# Mutating a nanobody against adenine phosphoribosyltransferase

The surface covered by this nanobody lies on adenine phosphoribosyltransferase from Synechococcus sp. It brings together the enzyme's N-terminus, one face of a helix and the strands near the C-terminus, with hydrophobic patches set among charged side chains. All structures and outcomes here were computed, and none came from an assay.

The target: MDLKTLIREIPDFPKPGILFRDYTTVLKDPQGWRYSIDRLTELIKPLEPTAIVGIESRGFILGAPLAYQLGLGFVPVRKPGKLPADTHSVEYELEYGSDRLEIHQDALAPGDRVVVVDDLIATGGTASATATLIDRCSATLAGFAFVIELEGLNGRDRLPEVPIISLVSYD

The starting nanobody: QVQLQESGGGLVQAGGSLRLSCKASGIIYGLDIYTWYRQAPGKERELVALIVNKNPINTVDSVKGRFTISRDNVQNTVYLEMNNLKPEDTAVYYCNADDNRESAMYWGQGTQVTVSS

Backbone model:
């Protein structure tokens, strides 16, 4: 299936000079959605994860059905103030400013193998910050999975040397 | 376009070894994930091993420790090293590659592996 025929392009979003790749048009297409989940499940399963971690908020949409299909638990990574119990927190740099991500301190344990999922990888900042959170839980990062990769932003360069799955890529 | 050509199949006695090759040609710069599948007569095709970027990964418990996937970037070839072969490894082996730039998936024609007891 050619997912690029389904992916919407939005110039100057959220800021001037950005060409945003919108996967929500894949989500609404029953065949595109099923293909995305089934293909990611097939590619993730060999990594032998014990849990799926999804990054707020679009990573939840992918992470939950992936965890369900694999028979695994789902662990959310969220922005500050959203999780109701004790958290690990990490700050990471953006082009303009910084941001933070959090995970529950008890979300993962030693011996857990985690695949991190999000809809898109761009600069790798959120994915890299999430890898730090997993390390603080003493879990093993088994890989990353994305629908969309923006290759021109070199996000892979910020990530650990683990498998990085992307279904489609753009410059 | 991309073409994948498998080679290295054949007849081997149980306990033997084979190395399968999958040579990629054409516009190959978007090829990011390579997979070996196998299909025995009357069975569904199964994923045997995959390589994501440069990270080899073995997938099925029945071949764990016996099969190894690797890649030669100079020759644009992916290998499946199969050791301690068993009759149940008898199948057609298919090379598959994902091109995430073209949003396309490519298949080789397959190579027969037959393991005699």

Residues are numbered sequentially along each chain, without an antibody numbering scheme. Each mutant was made from the best design so far, called the parent, and compared with it.

1. Our model suggested that leucine in place of Asp98 and proline in place of Ser103, both in the binder's CDR3, greatly hindered recognition. Asp98 had formed a salt bridge with target Arg39, and Ser103 had hydrogen bonded to target Asp2 and the Leu3 backbone. The new side chains could supply neither charge nor hydroxyl, and the mutant had no reliable docking position. Either mutation could have been responsible.

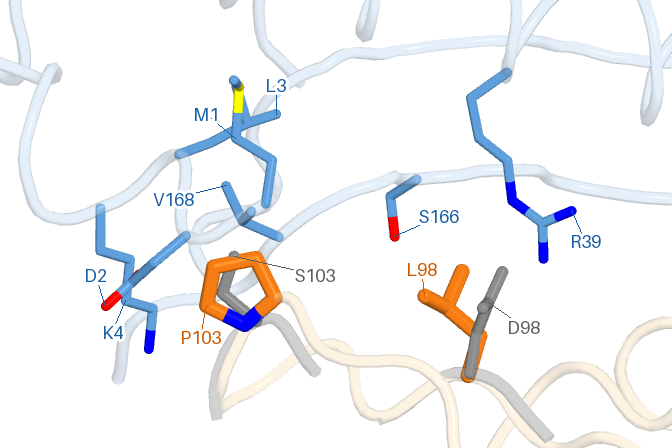
Leucine at 98 and proline at 103 near target Arg39, Asp2 and Leu3, with old side chains gray, new ones orange and target residues blue. In every panel, a dashed line is a polar contact in that particular model; the discussion ignores those that don't recur across predictions.

2. As a result of phenylalanine in place of Arg101 in CDR3, much predicted affinity was lost. The arginine had formed salt bridges with target Glu151 and Asp171, while its backbone hydrogen bonded to target Lys4. No convincing complex emerged, probably because a neutral ring could not pair with this acidic patch.

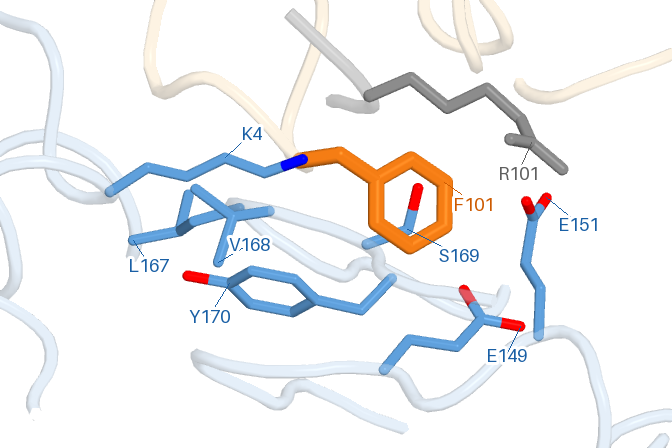
Phenylalanine at 101, overlaid on the parent's pose, near target Lys4, Glu149 and Glu151.

3. The binder bearing isoleucine in place of Val52 (CDR2) and threonine in place of Asn100 (CDR3) was predicted to far outperform the parent, and replaced it. Threonine kept the main-chain and other hydrogen bonding to target Ser169, gave up the bond to Ser166, and packed against Leu167 as well as Val168. Its branched side chain may have suited that strand. Yet Ile52 touched only target Pro163, where valine had also reached Ile164 and Ile165, and binder Asn53 lost its bond to target Arg156. The contacts did not readily explain so large a gain.

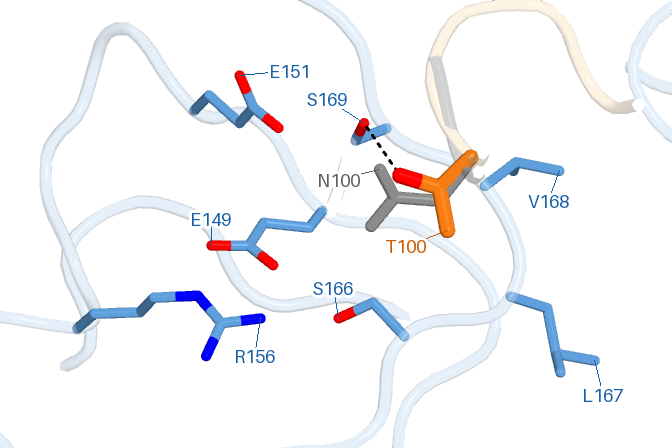
Threonine at 100 beside target Ser166, Leu167, Val168 and Ser169.

4. With phenylalanine in place of Leu31 (CDR1) and alanine in place of Ile52, the binder was expected to bind much less tightly. Leu31 had made no lasting contact, whereas Ile52 had rested on target Pro163. The model could not place this mutant with confidence. Alanine may have left a gap, or the ring may have disturbed CDR1.

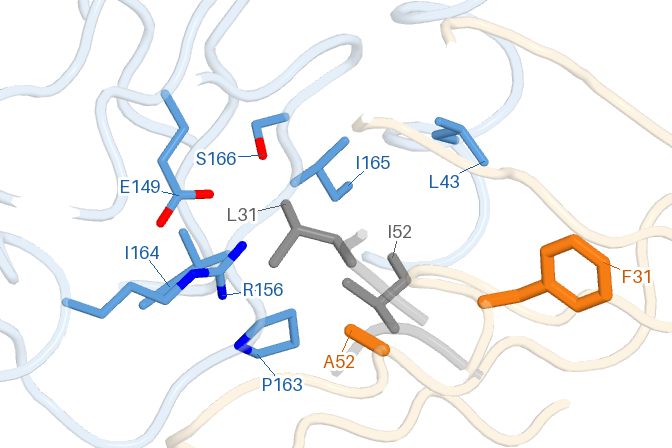
Phenylalanine at 31 and alanine at 52 near target Leu43, Pro163 and Ile165.

5. Our model suggested that threonine in place of Asn53 (CDR2) and arginine in place of Ser103 severely hindered recognition. Asn53 had no stable partner in this parent, but Ser103 fitted against target Asp2, Leu3 and Lys4. No dependable pose was found. A long, positive side chain may have been hard to fit beside Lys4, although the threonine could also have contributed.

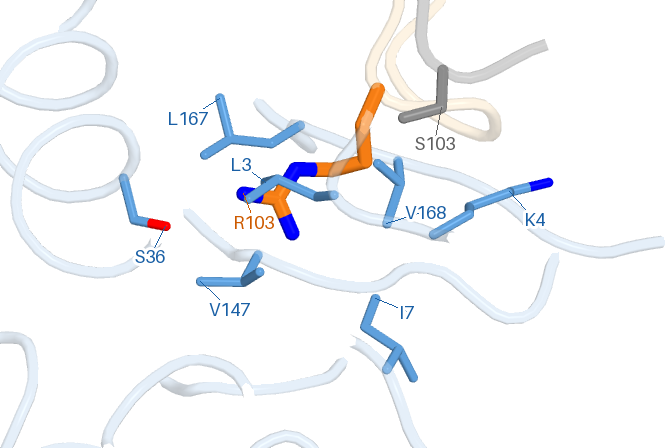
Arginine at 103, overlaid on the parent's pose, near target Leu3 and Lys4.

6. Asparagine in place of Asp98, together with tyrosine in place of Arg101, cost a great deal of predicted affinity. The mutations removed the charges that had paired with target Arg39 and Glu151, and the docking became uncertain. Since an aromatic residue at 101 had been costly alone, this said little about asparagine at 98.

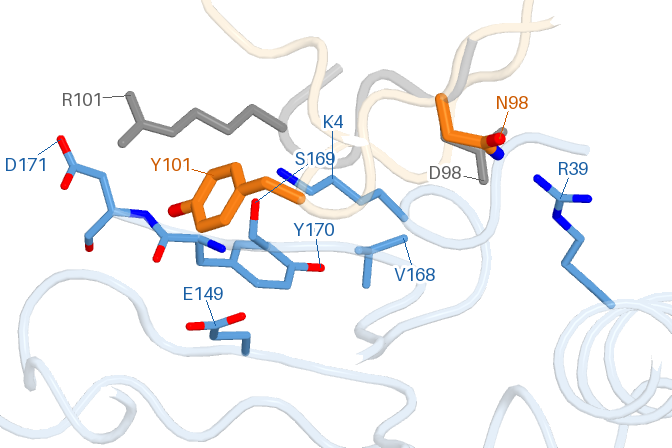
Asparagine at 98 and tyrosine at 101, overlaid on the parent's pose, near target Arg39 and Asp171.

7. The binder bearing serine in place of Asn96, in CDR3, was predicted to perform like the parent. Asparagine had only grazed target Arg39, and the shorter serine made no consistent contact, so apparently little was at stake. The mutation was not kept.

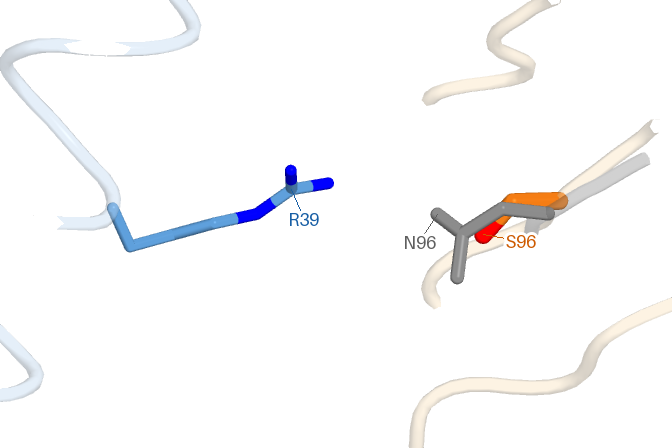
Serine at 96 near target Arg39.

8. With arginine in place of Asp32 (CDR1) and phenylalanine in place of Asn55 (CDR2), the binder was expected to bind more tightly, and it became the parent. Neither old residue had held a steady contact in the previous parent. Arg32 formed a salt bridge with target Glu151, despite the like charge of nearby Arg156, and Phe55 spread over target Glu161, Val162 and Pro163. Elsewhere, binder Lys54 paired with target Glu161, binder Arg101 with target Asp171, and binder Ile57 packed against target Pro46. Both mutations plausibly helped.

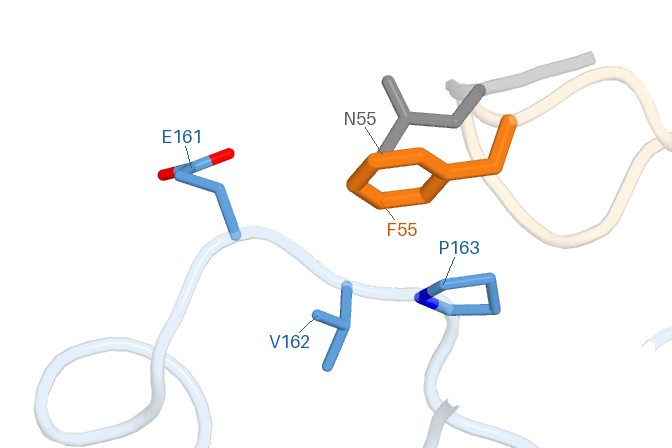
Phenylalanine at 55 beside target Glu161, Val162 and Pro163.

9. Our model suggested that glycine in place of Asn53 and valine in place of Phe55 left recognition about the same. Glycine gave up a faint touch on target Arg156 and Ile164. Valine reached only target Pro163, and binder Lys54 lost its salt bridge. Either these contacts mattered little or the mutations offset each other. The parent stayed.

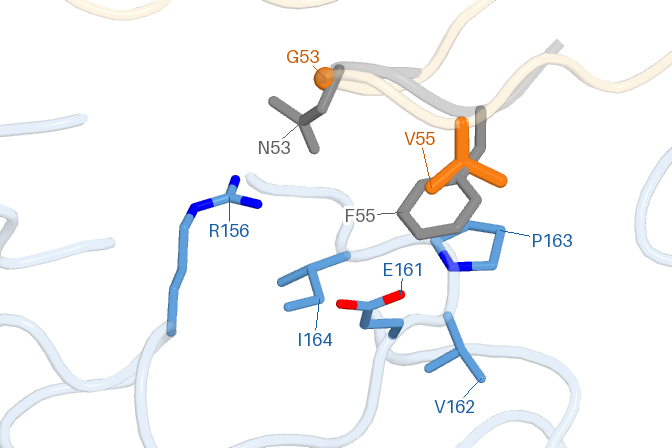
Glycine at 53 and valine at 55 near target Arg156, Pro163 and Ile164.

10. As a result of phenylalanine in place of Leu50, in CDR2, predicted affinity fell. The ring kept leucine's contact with target Pro46 and added Leu43, while binder Ile57 gained target Pro163. However, binder Tyr37 stopped packing against target Glu42, and binder Ile52 left Pro163. The extra bulk seemed to unseat its neighbors.

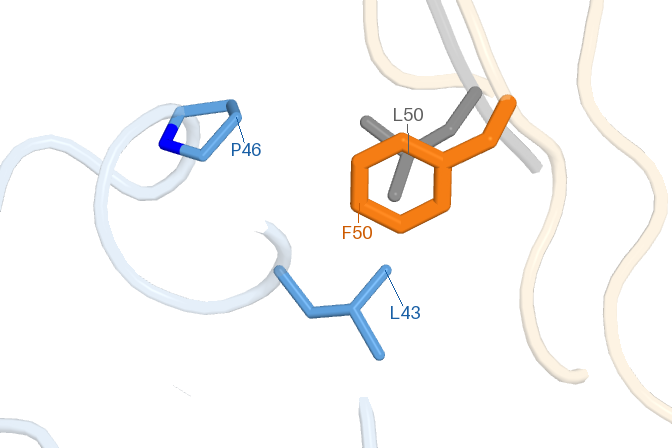
Phenylalanine at 50 against target Leu43 and Pro46.

11. The binder bearing phenylalanine in place of Ile33 (CDR1) and leucine in place of Phe55 underperformed the parent in the prediction. Phe33 reached beyond target Leu43 to Ile165 and Ser166. Leu55 kept target Val162 and Pro163 but lost Glu161, as did binder Lys54. Crowding at 33 or reduced coverage at 55 could have outweighed the added packing.

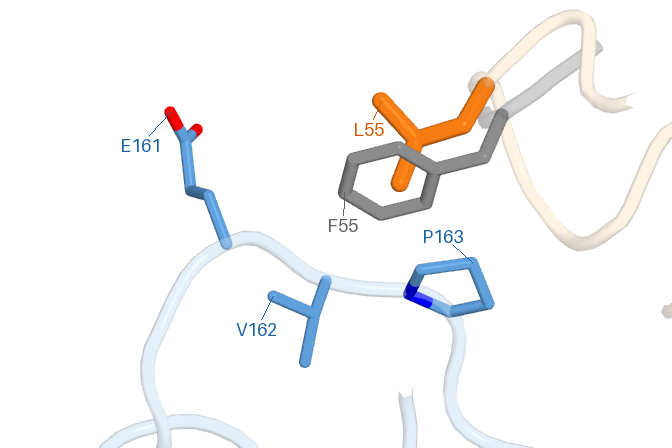
Leucine at 55 near target Glu161, Val162 and Pro163.

12. With glycine in place of Asn53 alone, the binder was expected to bind more tightly, and it became the parent. Glycine lost asparagine's marginal contacts, but binder Arg32 gained a salt bridge with target Glu149 and packed against Arg156. Removing the side chain may have made room or relaxed the loop. This also implied that valine at 55 had cancelled the benefit in mutant 9.

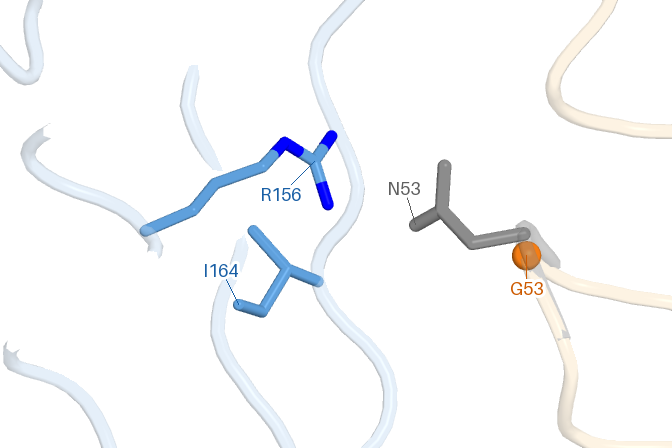
Glycine at 53 near target Arg156 and Ile164.

13. Our model suggested that tyrosine in place of Arg32 had little effect on recognition, and the parent stayed. Tyrosine found no lasting partner, giving up the salt bridges to target Glu149 and Glu151 and the packing on Arg156. Relief from repulsion by Arg156 may have compensated. Arg32 thus looked less important than its contacts implied.

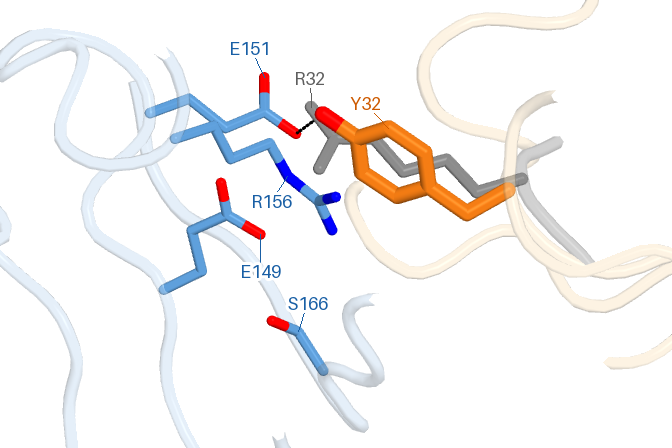
Tyrosine at 32 near target Glu149, Glu151 and Arg156.

14. As a result of tyrosine in place of Asp98 and tryptophan in place of Thr100, predicted affinity dropped sharply. Tyr98 traded the salt bridge with target Arg39 for a hydrogen bond to the Leu167 backbone. Trp100 kept the main-chain bond to target Ser169 and reached Arg156, Ile165 and Ser166, while binder Arg32 lost target Glu149 and Arg156. The missing charge, the added bulk or both could have been the cause.

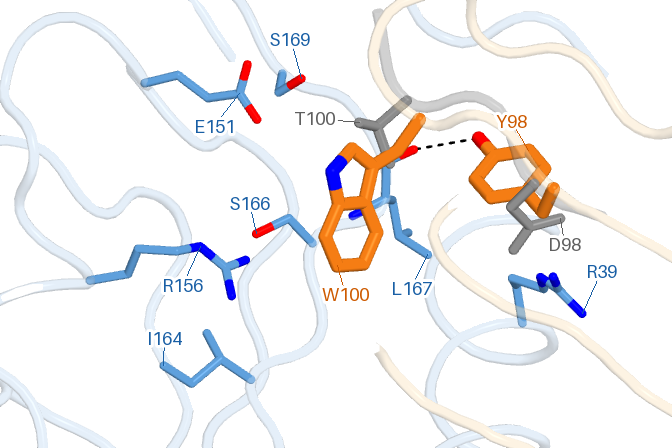
Tyrosine at 98 and tryptophan at 100 among target Arg39, Arg156, Leu167 and Ser169.

15. The binder bearing phenylalanine in place of Ile52 and threonine in place of Ile57, both in CDR2, was predicted to fall far short of the parent. Phe52 kept target Pro163 and Ile165 and added Leu47, but Thr57 lost isoleucine's packing on target Pro46 and Leu47. Binder Thr59 and Val60 also let go of Pro46. A smaller, more polar residue at 57 may have loosened this edge, or the ring may have pushed it away.

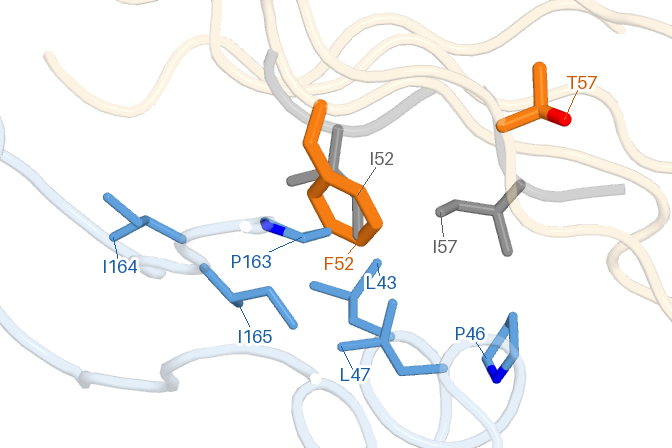
Phenylalanine at 52 and threonine at 57 near target Pro46, Leu47 and Pro163.

16. With proline in place of Thr100, the binder was expected to bind about as tightly, and the parent stayed. Proline lost the packing on target Leu167 and threonine's additional hydrogen bond to Ser169, but kept Val168 and the main-chain bond to Ser169. Compact shape and backbone pairing seemed to matter more than the hydroxyl.

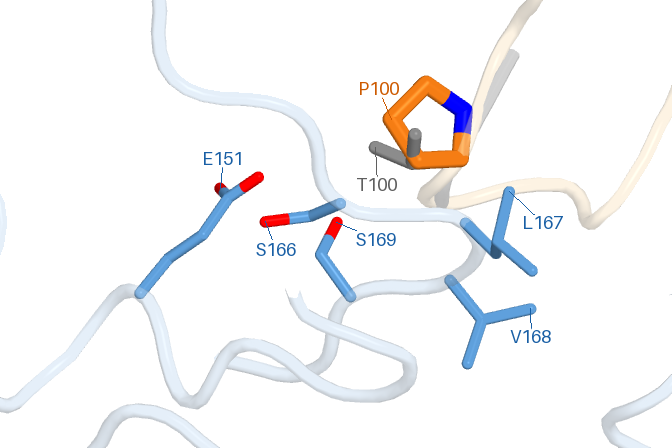
Proline at 100 beside target Leu167, Val168 and Ser169.

The best design was mutant 12, which carried Arg32, Ile52, Gly53, Phe55 and Thr100. It was predicted to bind far better than the starting nanobody, through a confidently modelled interface.

Its sequence: QVQLQESGGGLVQAGGSLRLSCKASGIIYGLRIYTWYRQAPGKERELVALIIGKFPINTVDSVKGRFTISRDNVQNTVYLEMNNLKPEDTAVYYCNADDTRESAMYWGQGTQVTVSS

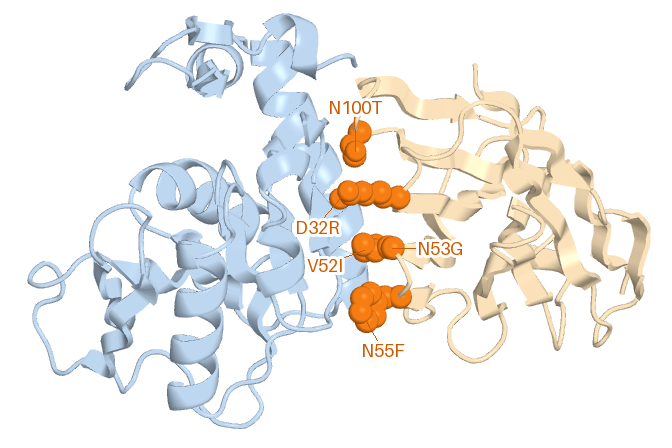
The final complex, with the target pale blue, the binder pale orange and side chains that differ from the start as orange spheres.

Against this target, the predictions favored a CDR3 with arginine at 101 facing target Glu151, and a compact threonine or proline at 100 pairing its backbone with target Ser169. They also supported keeping binder Asp98 opposite target Arg39 and the small, polar Ser103 against the target's N-terminus, although neither was mutated alone.

In CDR2, they favored aliphatic side chains at 50, 52 and 57 over the hydrophobic patch around target Pro46, Leu47, Pro163 and Ile165, with glycine at 53 and a phenylalanine at 55 covering target Glu161 to Pro163. Binder positions 32 and 96 tolerated the alternatives tried. The clearest things to avoid were aromatic rings at 101 and 50. Mutants with rings at 33, 52, 98 or 100 were also predicted to bind less well, always alongside another mutation, so touching more of the target was no guarantee of a better fit.